Biochemist: What is the target, and where is the site?

Structural biologist: It is an HU family DNA-binding protein from Actinomycetes. The site is mostly helical, with a few loop residues.

Biochemist: The target sequence is MPVSPHPHEDLLAHLARTTALAPGEAARVVAEVLAYFSETTEEYVRRRHGELQARGLTNDRIFARLGAELAARRVAAPELSVRQLRRLVYG

The starting minibinder is SKKKRRKRLFKILIIIVIYLLEQFGVSAEKVKRKFRRFIRRNRRYFKDKFGEDFEEDFDGDFGEDDEFSADFDEEFEEDLYEFLSLLRDFLNQ

Predicted complex (target, then binder):
């Protein structure tokens, strides 16, 4: 299995060639894709909570948004309560 | 427009997924055939999302008409995660 020492340089060059993405934007989109497919639900919630908190959102707004994002991650996802989301983040 | 941005974002995500699968030894042509089938099965969803029938030429460029703003605002992130969830379902088929 070939793995680049500087992972995804070829992908970023390909994207630069075929899209109008700035290099930083391309790198960010690629990073989001890789994180999404490698993360468990718990890891995803913790990462997104940290990102949204850094933007200044309150915990209540963060958990409401995470509920919507998790529903989009599932084909027939059950509605998750704020309590369940807090348990995933805080343990 | 928001619908043009959504379509461009989805095309970018497909390019990334095909590239990554090739790195793990999956034939690009096999993946492209599966994507074409997947798009056909979900034609109504894509028409609703993009405002037009969605066709994907995996060898095409976006061109000047396909402007893309990667502001990463809340609407961009909602579309991004919705499409990633859709692609995850595709990959699990």
């Amino acid at each position: 299995m070939p793995v680049s020492p500087h992972p995804h340089e070829d992908l970023l060059a390909h994207l630069a060639r075929t899209t109008a993405l700035a290099p930083g934007e391309a790198a960010r989109v690629v990073a989001e894709v890789l994180a999404y497919f490698s993360e468990t639900t718990e890891e995803y919630v913790r990462r997104r909570h940290g990102e949204l908190q850094a933007r200044g959102l309150t915990n209540d707004r963060i958990f409401a948004r995470l509920g919507a994002e998790l529903a989009a991650r599932r084909v027939a996802a059950p509605e998750l309560s704020v309590r369940q989301l807090r348990r995933l983040v805080y343990g | 427009s928001k619908k043009k941005r959504r379509k461009r974002l989805f095309k970018i995500l497909i390019i990334i997924v095909i590239y990554l699968l090739e790195q793990f030894g999956v034939s690009a042509e096999k993946v492209k055939r599966k994507f074409r089938r997947f798009i056909r099965r979900n034609r109504r969803y894509f028409k609703d999302k993009f405002g037009e029938d969605f066709e994907e030429d995996f060898d095409g460029d976006f061109g000047e008409d396909d402007e893309f703003s990667a502001d990463f605002d809340e609407e961009f992130e909602e579309d991004l995660y919705e499409f990633l969830s859709l692609l995850r379902d595709f990959l699990n088929q």

Structural biologist: That binder has no reliably predicted placement on the target. All structures and binding effects here are a model's plausible guesses, not measurements.

Biochemist: Take tyrosine in place of Leu13 and glutamine in place of Ile16, in the binder's first helix.

Structural biologist: That is inferior by the score, so the start remains the working design. Neither docks convincingly, so contacts cannot explain the difference.

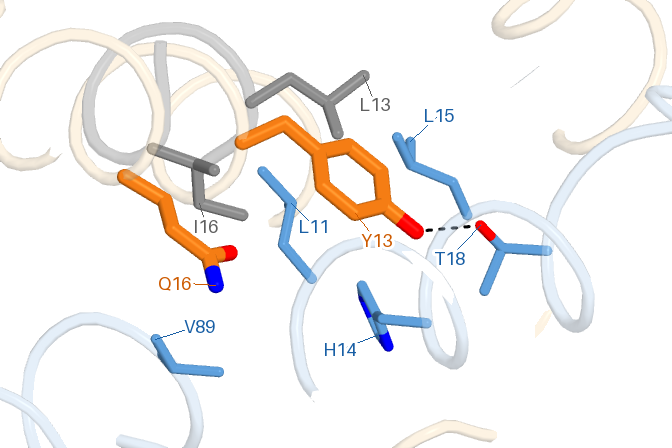
Tyr13 and Gln16 (orange) replace leucine and isoleucine (gray) near target Leu11, His14 and Leu15 (blue). In every panel, a dashed line is a polar contact in that particular model; some don't hold up in repeat predictions, and the text doesn't count them.

Biochemist: What about arginine in place of Phe24 in the first helix, glutamate in place of loop residue Ala70, and arginine in place of Leu80 in the third helix?

Structural biologist: The modelled interaction gets stronger, and this becomes the working design. A definite pose appears, with Arg80 forming a salt bridge to target Glu32, despite the target's positive Arg48 nearby. Arg24 and Glu70 make no lasting contact.

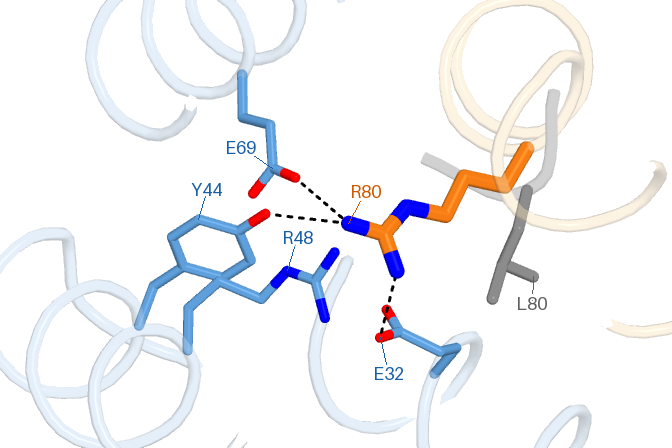
Arginine in place of Leu80, with target Glu32 and Arg48.

Biochemist: And serine in place of Ile16, asparagine in place of Tyr19 on the same helix, and lysine in place of loop residue Phe72?

Structural biologist: They are predicted to destabilize the complex greatly, leaving the pose uncertain. Ile16 sat among target Leu11, Leu15, Val29, Val30 and Val33, Tyr19 against target Asp10 and Leu11, and Phe72 against target Leu21, Glu25 and Val29. Polar replacements probably suit this largely greasy surface poorly.

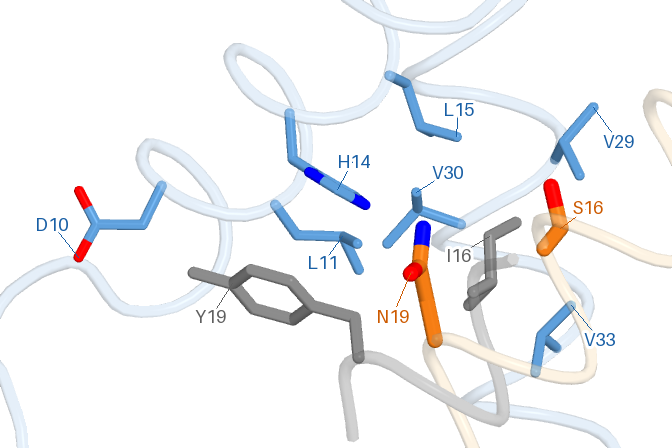
Ser16 and Asn19 replace isoleucine and tyrosine near target Asp10, Leu11, Leu15 and Val29.

Biochemist: Suppose leucine returns in place of Arg80, alone.

Structural biologist: The modelled interaction gets weaker. The binder loses its defined placement, suggesting that the charge pairing with target Glu32 helps anchor it.

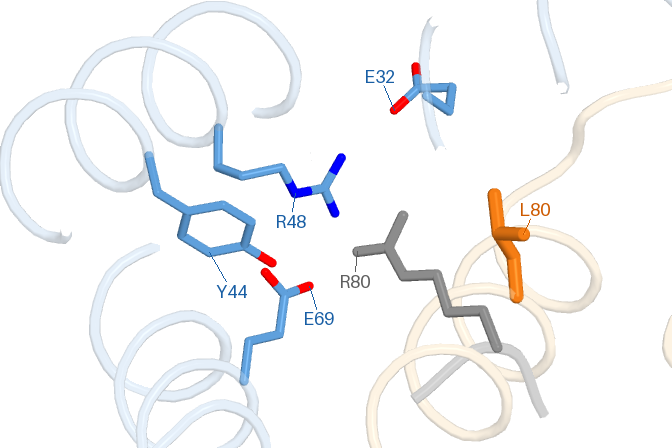
Leucine in place of Arg80, with target Glu32 and Arg48.

Biochemist: In the loop, how about threonine in place of Phe62 and tyrosine in place of Asp73?

Structural biologist: The design is level by the score, and neither mutation is kept. Thr62 turns a glancing contact with target Thr18 into a hydrogen bond to its backbone, while Tyr73 trades a salt bridge to target Arg28 for packing. These may offset each other.

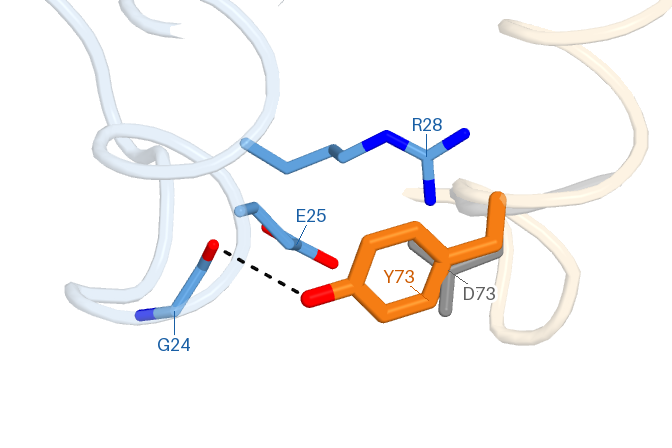
Tyrosine in place of Asp73, with target Glu25 and Arg28.

Biochemist: And phenylalanine back in place of Arg24?

Structural biologist: That is predicted to destabilize the complex. Neither residue consistently touches the target, so the effect seems indirect: binder Phe68 leaves target Leu21, and binder Glu77 loses its salt bridge to target Arg65.

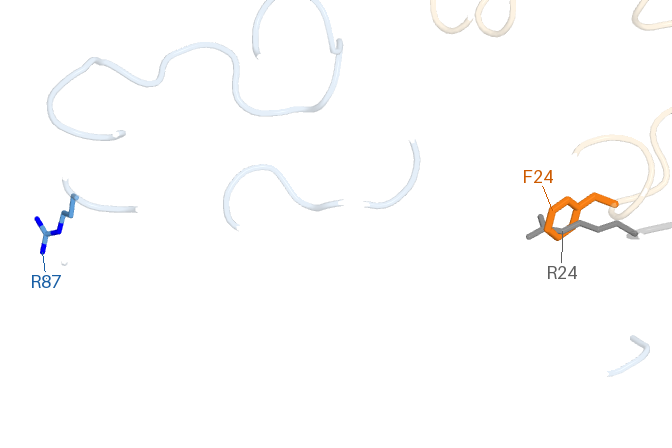
Phenylalanine in place of Arg24, with target Arg87.

Biochemist: What of valine in place of Ile14 in the first helix, with aspartate in place of loop residue Glu74?

Structural biologist: This is superior by the score and becomes the working design. Unlike glutamate, the shorter Asp74 forms a salt bridge with target Arg55, though binder Tyr81 leaves target Glu69. Position 14 stays off the interface, so the bridge is the likelier cause, but it is not isolated.

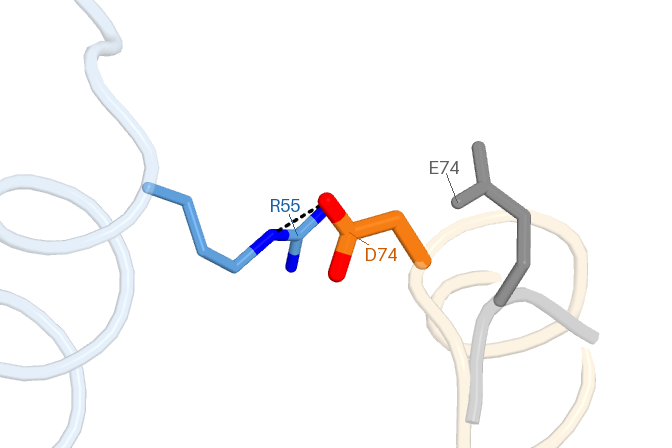
Aspartate in place of Glu74, with target Arg55.

Biochemist: Consider histidine in place of Tyr19, with tyrosine in place of Glu77 in the third helix.

Structural biologist: The modelled interaction weakens. Glu77 paired with target Arg48, Arg55 and Arg65, whose charge tyrosine cannot balance. The binder shifts, and Tyr77 lies against target Arg28. His19 still packs but lacks tyrosine's hydrogen bond to the target's Leu11 backbone.

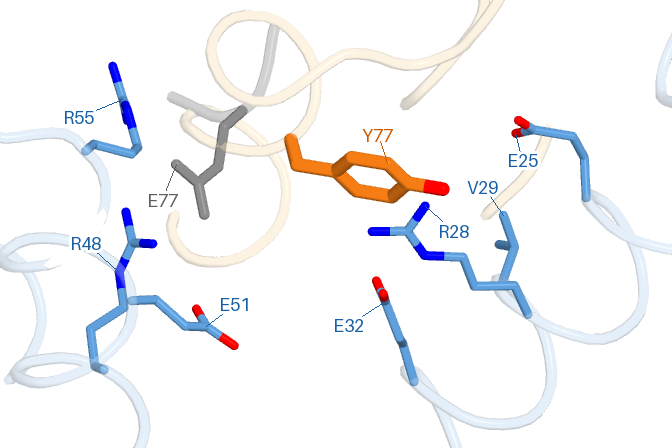
Tyrosine in place of Glu77, with target Arg28, Arg48 and Arg55.

Biochemist: How about serine in place of Tyr19, proline in place of Phe62, and lysine in place of third-helix Leu91?

Structural biologist: That design is far inferior by the score, with no dependable pose. The old side chains covered target Asp10 and Leu11, Thr19, and Phe37, respectively. Losing so much packing together is probably responsible.

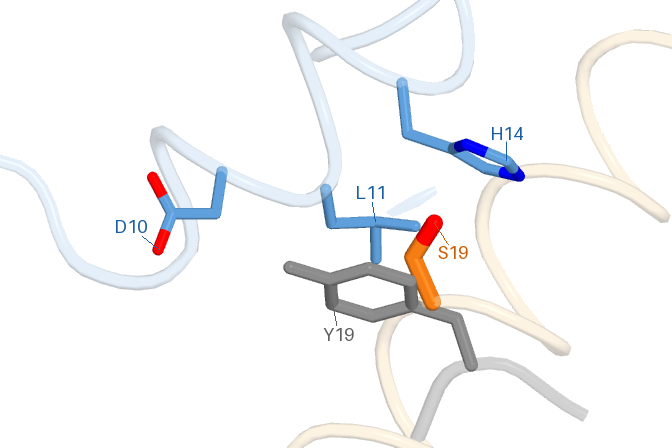
Serine in place of Tyr19, with target Asp10, Leu11 and His14.

Biochemist: And tyrosine in place of loop residue Glu67?

Structural biologist: Predicted stability is essentially unchanged, and Glu67 stays. Neither side chain engages the target steadily. Elsewhere, binder Phe62 gains packing on target Thr18, while binder Tyr19 loses its hydrogen bond.

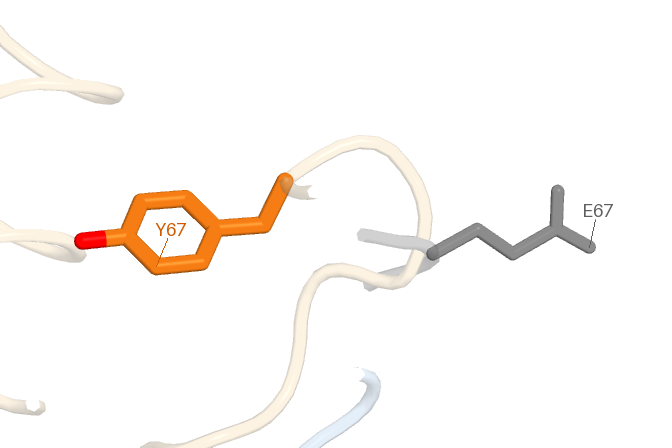
Tyrosine in place of Glu67, with no target residue close enough to draw.

Biochemist: What does phenylalanine in place of Leu84 do in the third helix?

Structural biologist: It is predicted to destabilize the complex. Leucine fits against target Val33, Tyr36 and Phe37, whereas the ring meets Glu32 instead of Phe37. The binder moves and its Asp74 loses the bridge to target Arg55, suggesting the ring is too bulky.

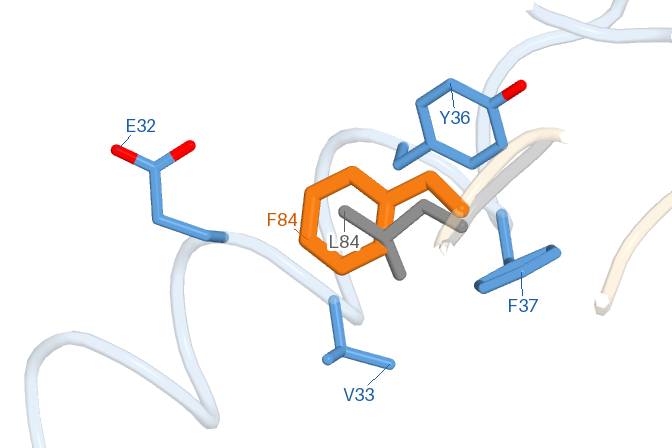
Phenylalanine in place of Leu84, with target Glu32, Val33, Tyr36 and Phe37.

Biochemist: Take histidine in place of Tyr19, now with isoleucine in place of third-helix Glu78.

Structural biologist: The modelled interaction gets weaker. His19 misses the hydrogen bond to target Leu11, and uncharged Ile78 gives up the salt bridge to target Arg65. Either loss could matter.

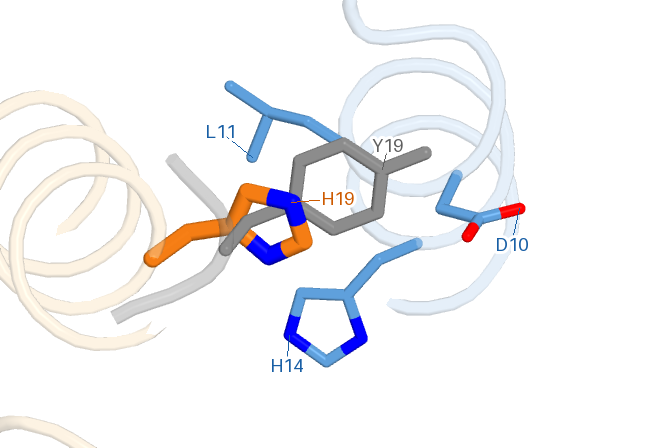
Histidine in place of Tyr19, with target Asp10, Leu11 and His14.

Biochemist: What about leucine in place of loop residue Phe68, threonine in place of Glu77, and tyrosine in place of third-helix Ser85?

Structural biologist: By the score, it is inferior. Thr77 hydrogen-bonds to target Arg48 but forfeits glutamate's salt bridges, a plausible cost. Tyr85 rests on target Ala76 instead of Ala72, position 68 still only grazes the target, and binder Tyr81 loses target Glu32, Arg47 and Arg48 contacts.

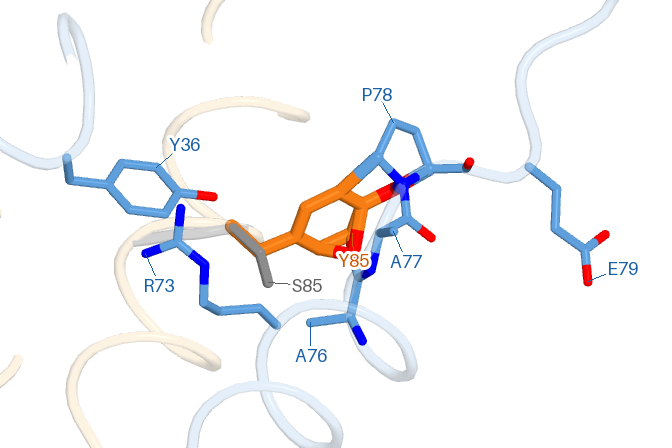
Tyrosine in place of Ser85, with target Tyr36, Arg73 and Ala76.

Biochemist: And tryptophan in place of Phe68 with aspartate in place of Phe72?

Structural biologist: The pair is predicted to destabilize the complex. Trp68 packs more fully against target Leu21 and Glu25, but Asp72 abandons target Val29. Uncovering that nonpolar side chain may outweigh the gain.

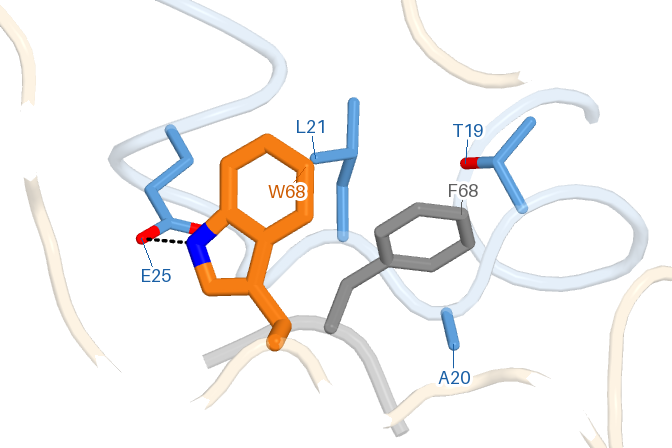
Tryptophan in place of Phe68, with target Leu21 and Glu25.

Biochemist: What happens with glycine in place of Ser85?

Structural biologist: The modelled interaction gets stronger, and Gly85 joins the working design. The backbone hydrogen bond to target Tyr36 survives, contact with target Ala72 goes, and binder Tyr81 regains target Glu69. Removing the side chain may let the helix settle better.

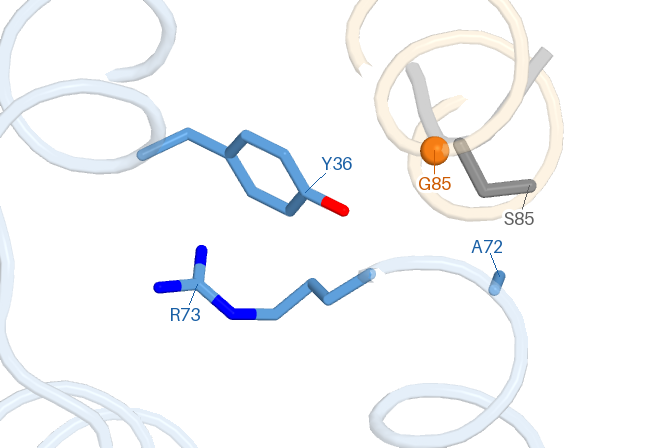
Glycine in place of Ser85, with target Tyr36 and Ala72.

Biochemist: Then leucine in place of Arg80 with glutamate in place of Gly85?

Structural biologist: The modelled interaction gets much weaker, and no clear pose remains. Removing the bridge to target Glu32 was already unfavorable, and glutamate may add crowding near target Tyr36.

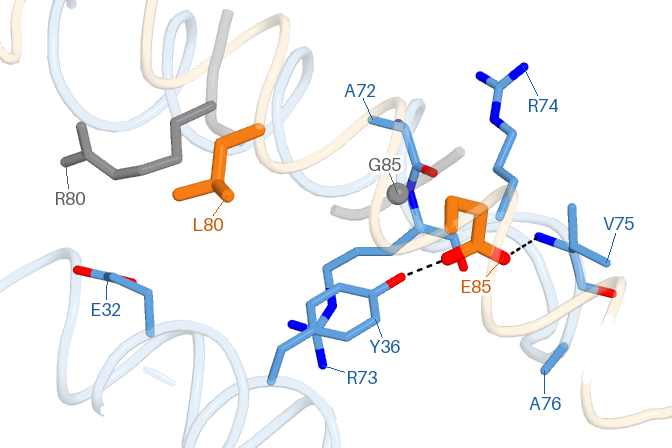
Leu80 and Glu85 replace arginine and glycine near target Glu32, Tyr36 and Ala72.

Biochemist: How about tryptophan in place of Tyr19 and aspartate in place of third-helix Arg88?

Structural biologist: The design is about equal by the score and is not kept. Trp19 covers target Asp10 and Leu11 as tyrosine does. Asp88 still lies against target Tyr36 and Phe37, while its hydrogen bond moves from the target's Arg73 backbone to that of Arg74.

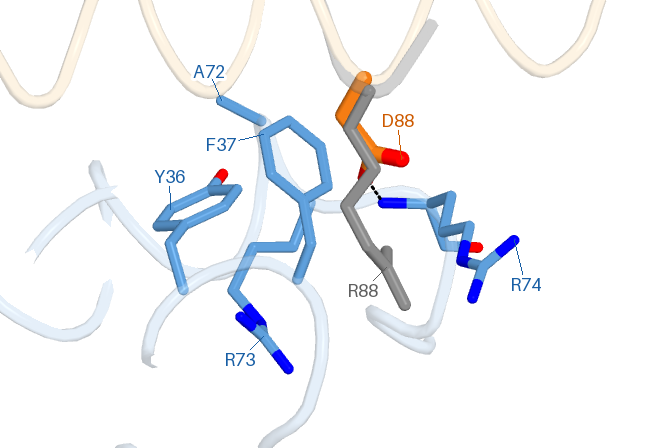
Aspartate in place of Arg88, with target Tyr36, Phe37, Arg73 and Arg74.

Biochemist: And valine in place of Glu70 with serine in place of Gly85?

Structural biologist: That is inferior by the score. Val70 gains contact with target Leu21, but Ser85 meets target Ala72 again, while binder Glu78 and Tyr81 lose target Arg65 and Glu69, respectively. This fits a preference for glycine, though valine may contribute.

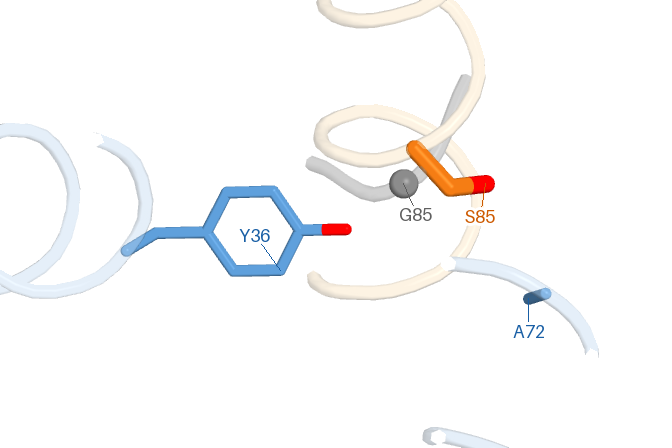
Serine in place of Gly85, with target Tyr36 and Ala72.

Biochemist: What of proline in place of loop residue Asp66, tyrosine in place of Phe72, and tyrosine in place of third-helix Asp89?

Structural biologist: Together they are predicted to stabilize the complex, and all are kept. Tyr72 retains target Val29, adds Glu25 and Arg28, and hydrogen-bonds to that arginine's backbone. Tyr89 keeps packing on target Arg74 without the salt bridge, and Pro66 loses a faint touch on target Ala20. Tyr72 plausibly helps, but no design isolates it.

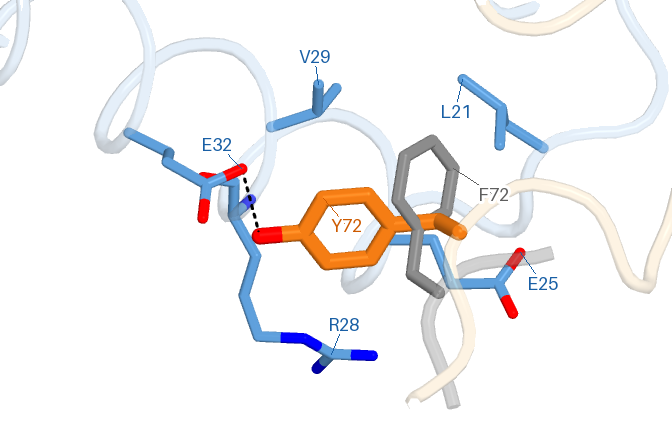
Tyrosine in place of Phe72, with target Glu25, Arg28 and Val29.

Biochemist: Which design is best overall?

Structural biologist: That last one, far superior to the start by the score and with a confidently predicted interface. It carries Val14, Arg24, Pro66, Glu70, Tyr72, Asp74, Arg80, Gly85 and Tyr89: SKKKRRKRLFKILVIIVIYLLEQRGVSAEKVKRKFRRFIRRNRRYFKDKFGEDFEEDFDGDFGEDPEFSEDYDDEFEEDRYEFLGLLRYFLNQ

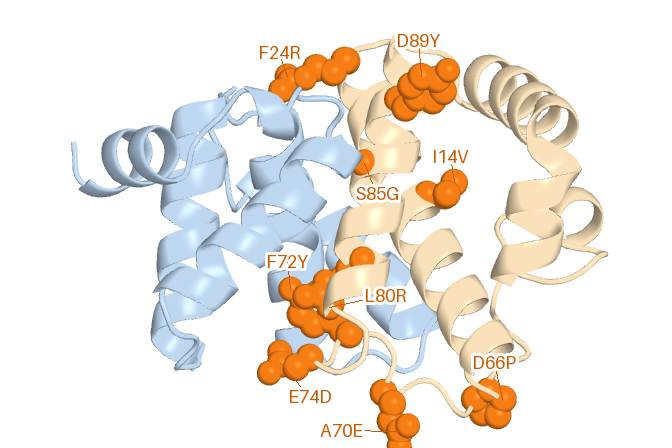
The final complex, with the target pale blue, the binder pale orange and mutated side chains as orange spheres.

Biochemist: So what does this target want from a binder?

Structural biologist: The predictions favor a nonpolar core bordered by matched charges. Binder Ile16 fills the target's leucine and valine patch, Leu84 and Leu91 cover target Phe37, and large aromatics suit binder positions 19 and 72. Binder Tyr81 packs broadly and hydrogen-bonds to target Glu32 and Arg47. Arginine at 80 complements target Glu32, while acids at 74, 77 and 78 meet the target's cluster of Arg48, Arg55 and Arg65. Glycine is favored at binder position 85 and, apparently indirectly, arginine at 24. The predictions argue against small polar or charged replacements in the core, removing those charge pairs, and extra bulk at 84 or 85.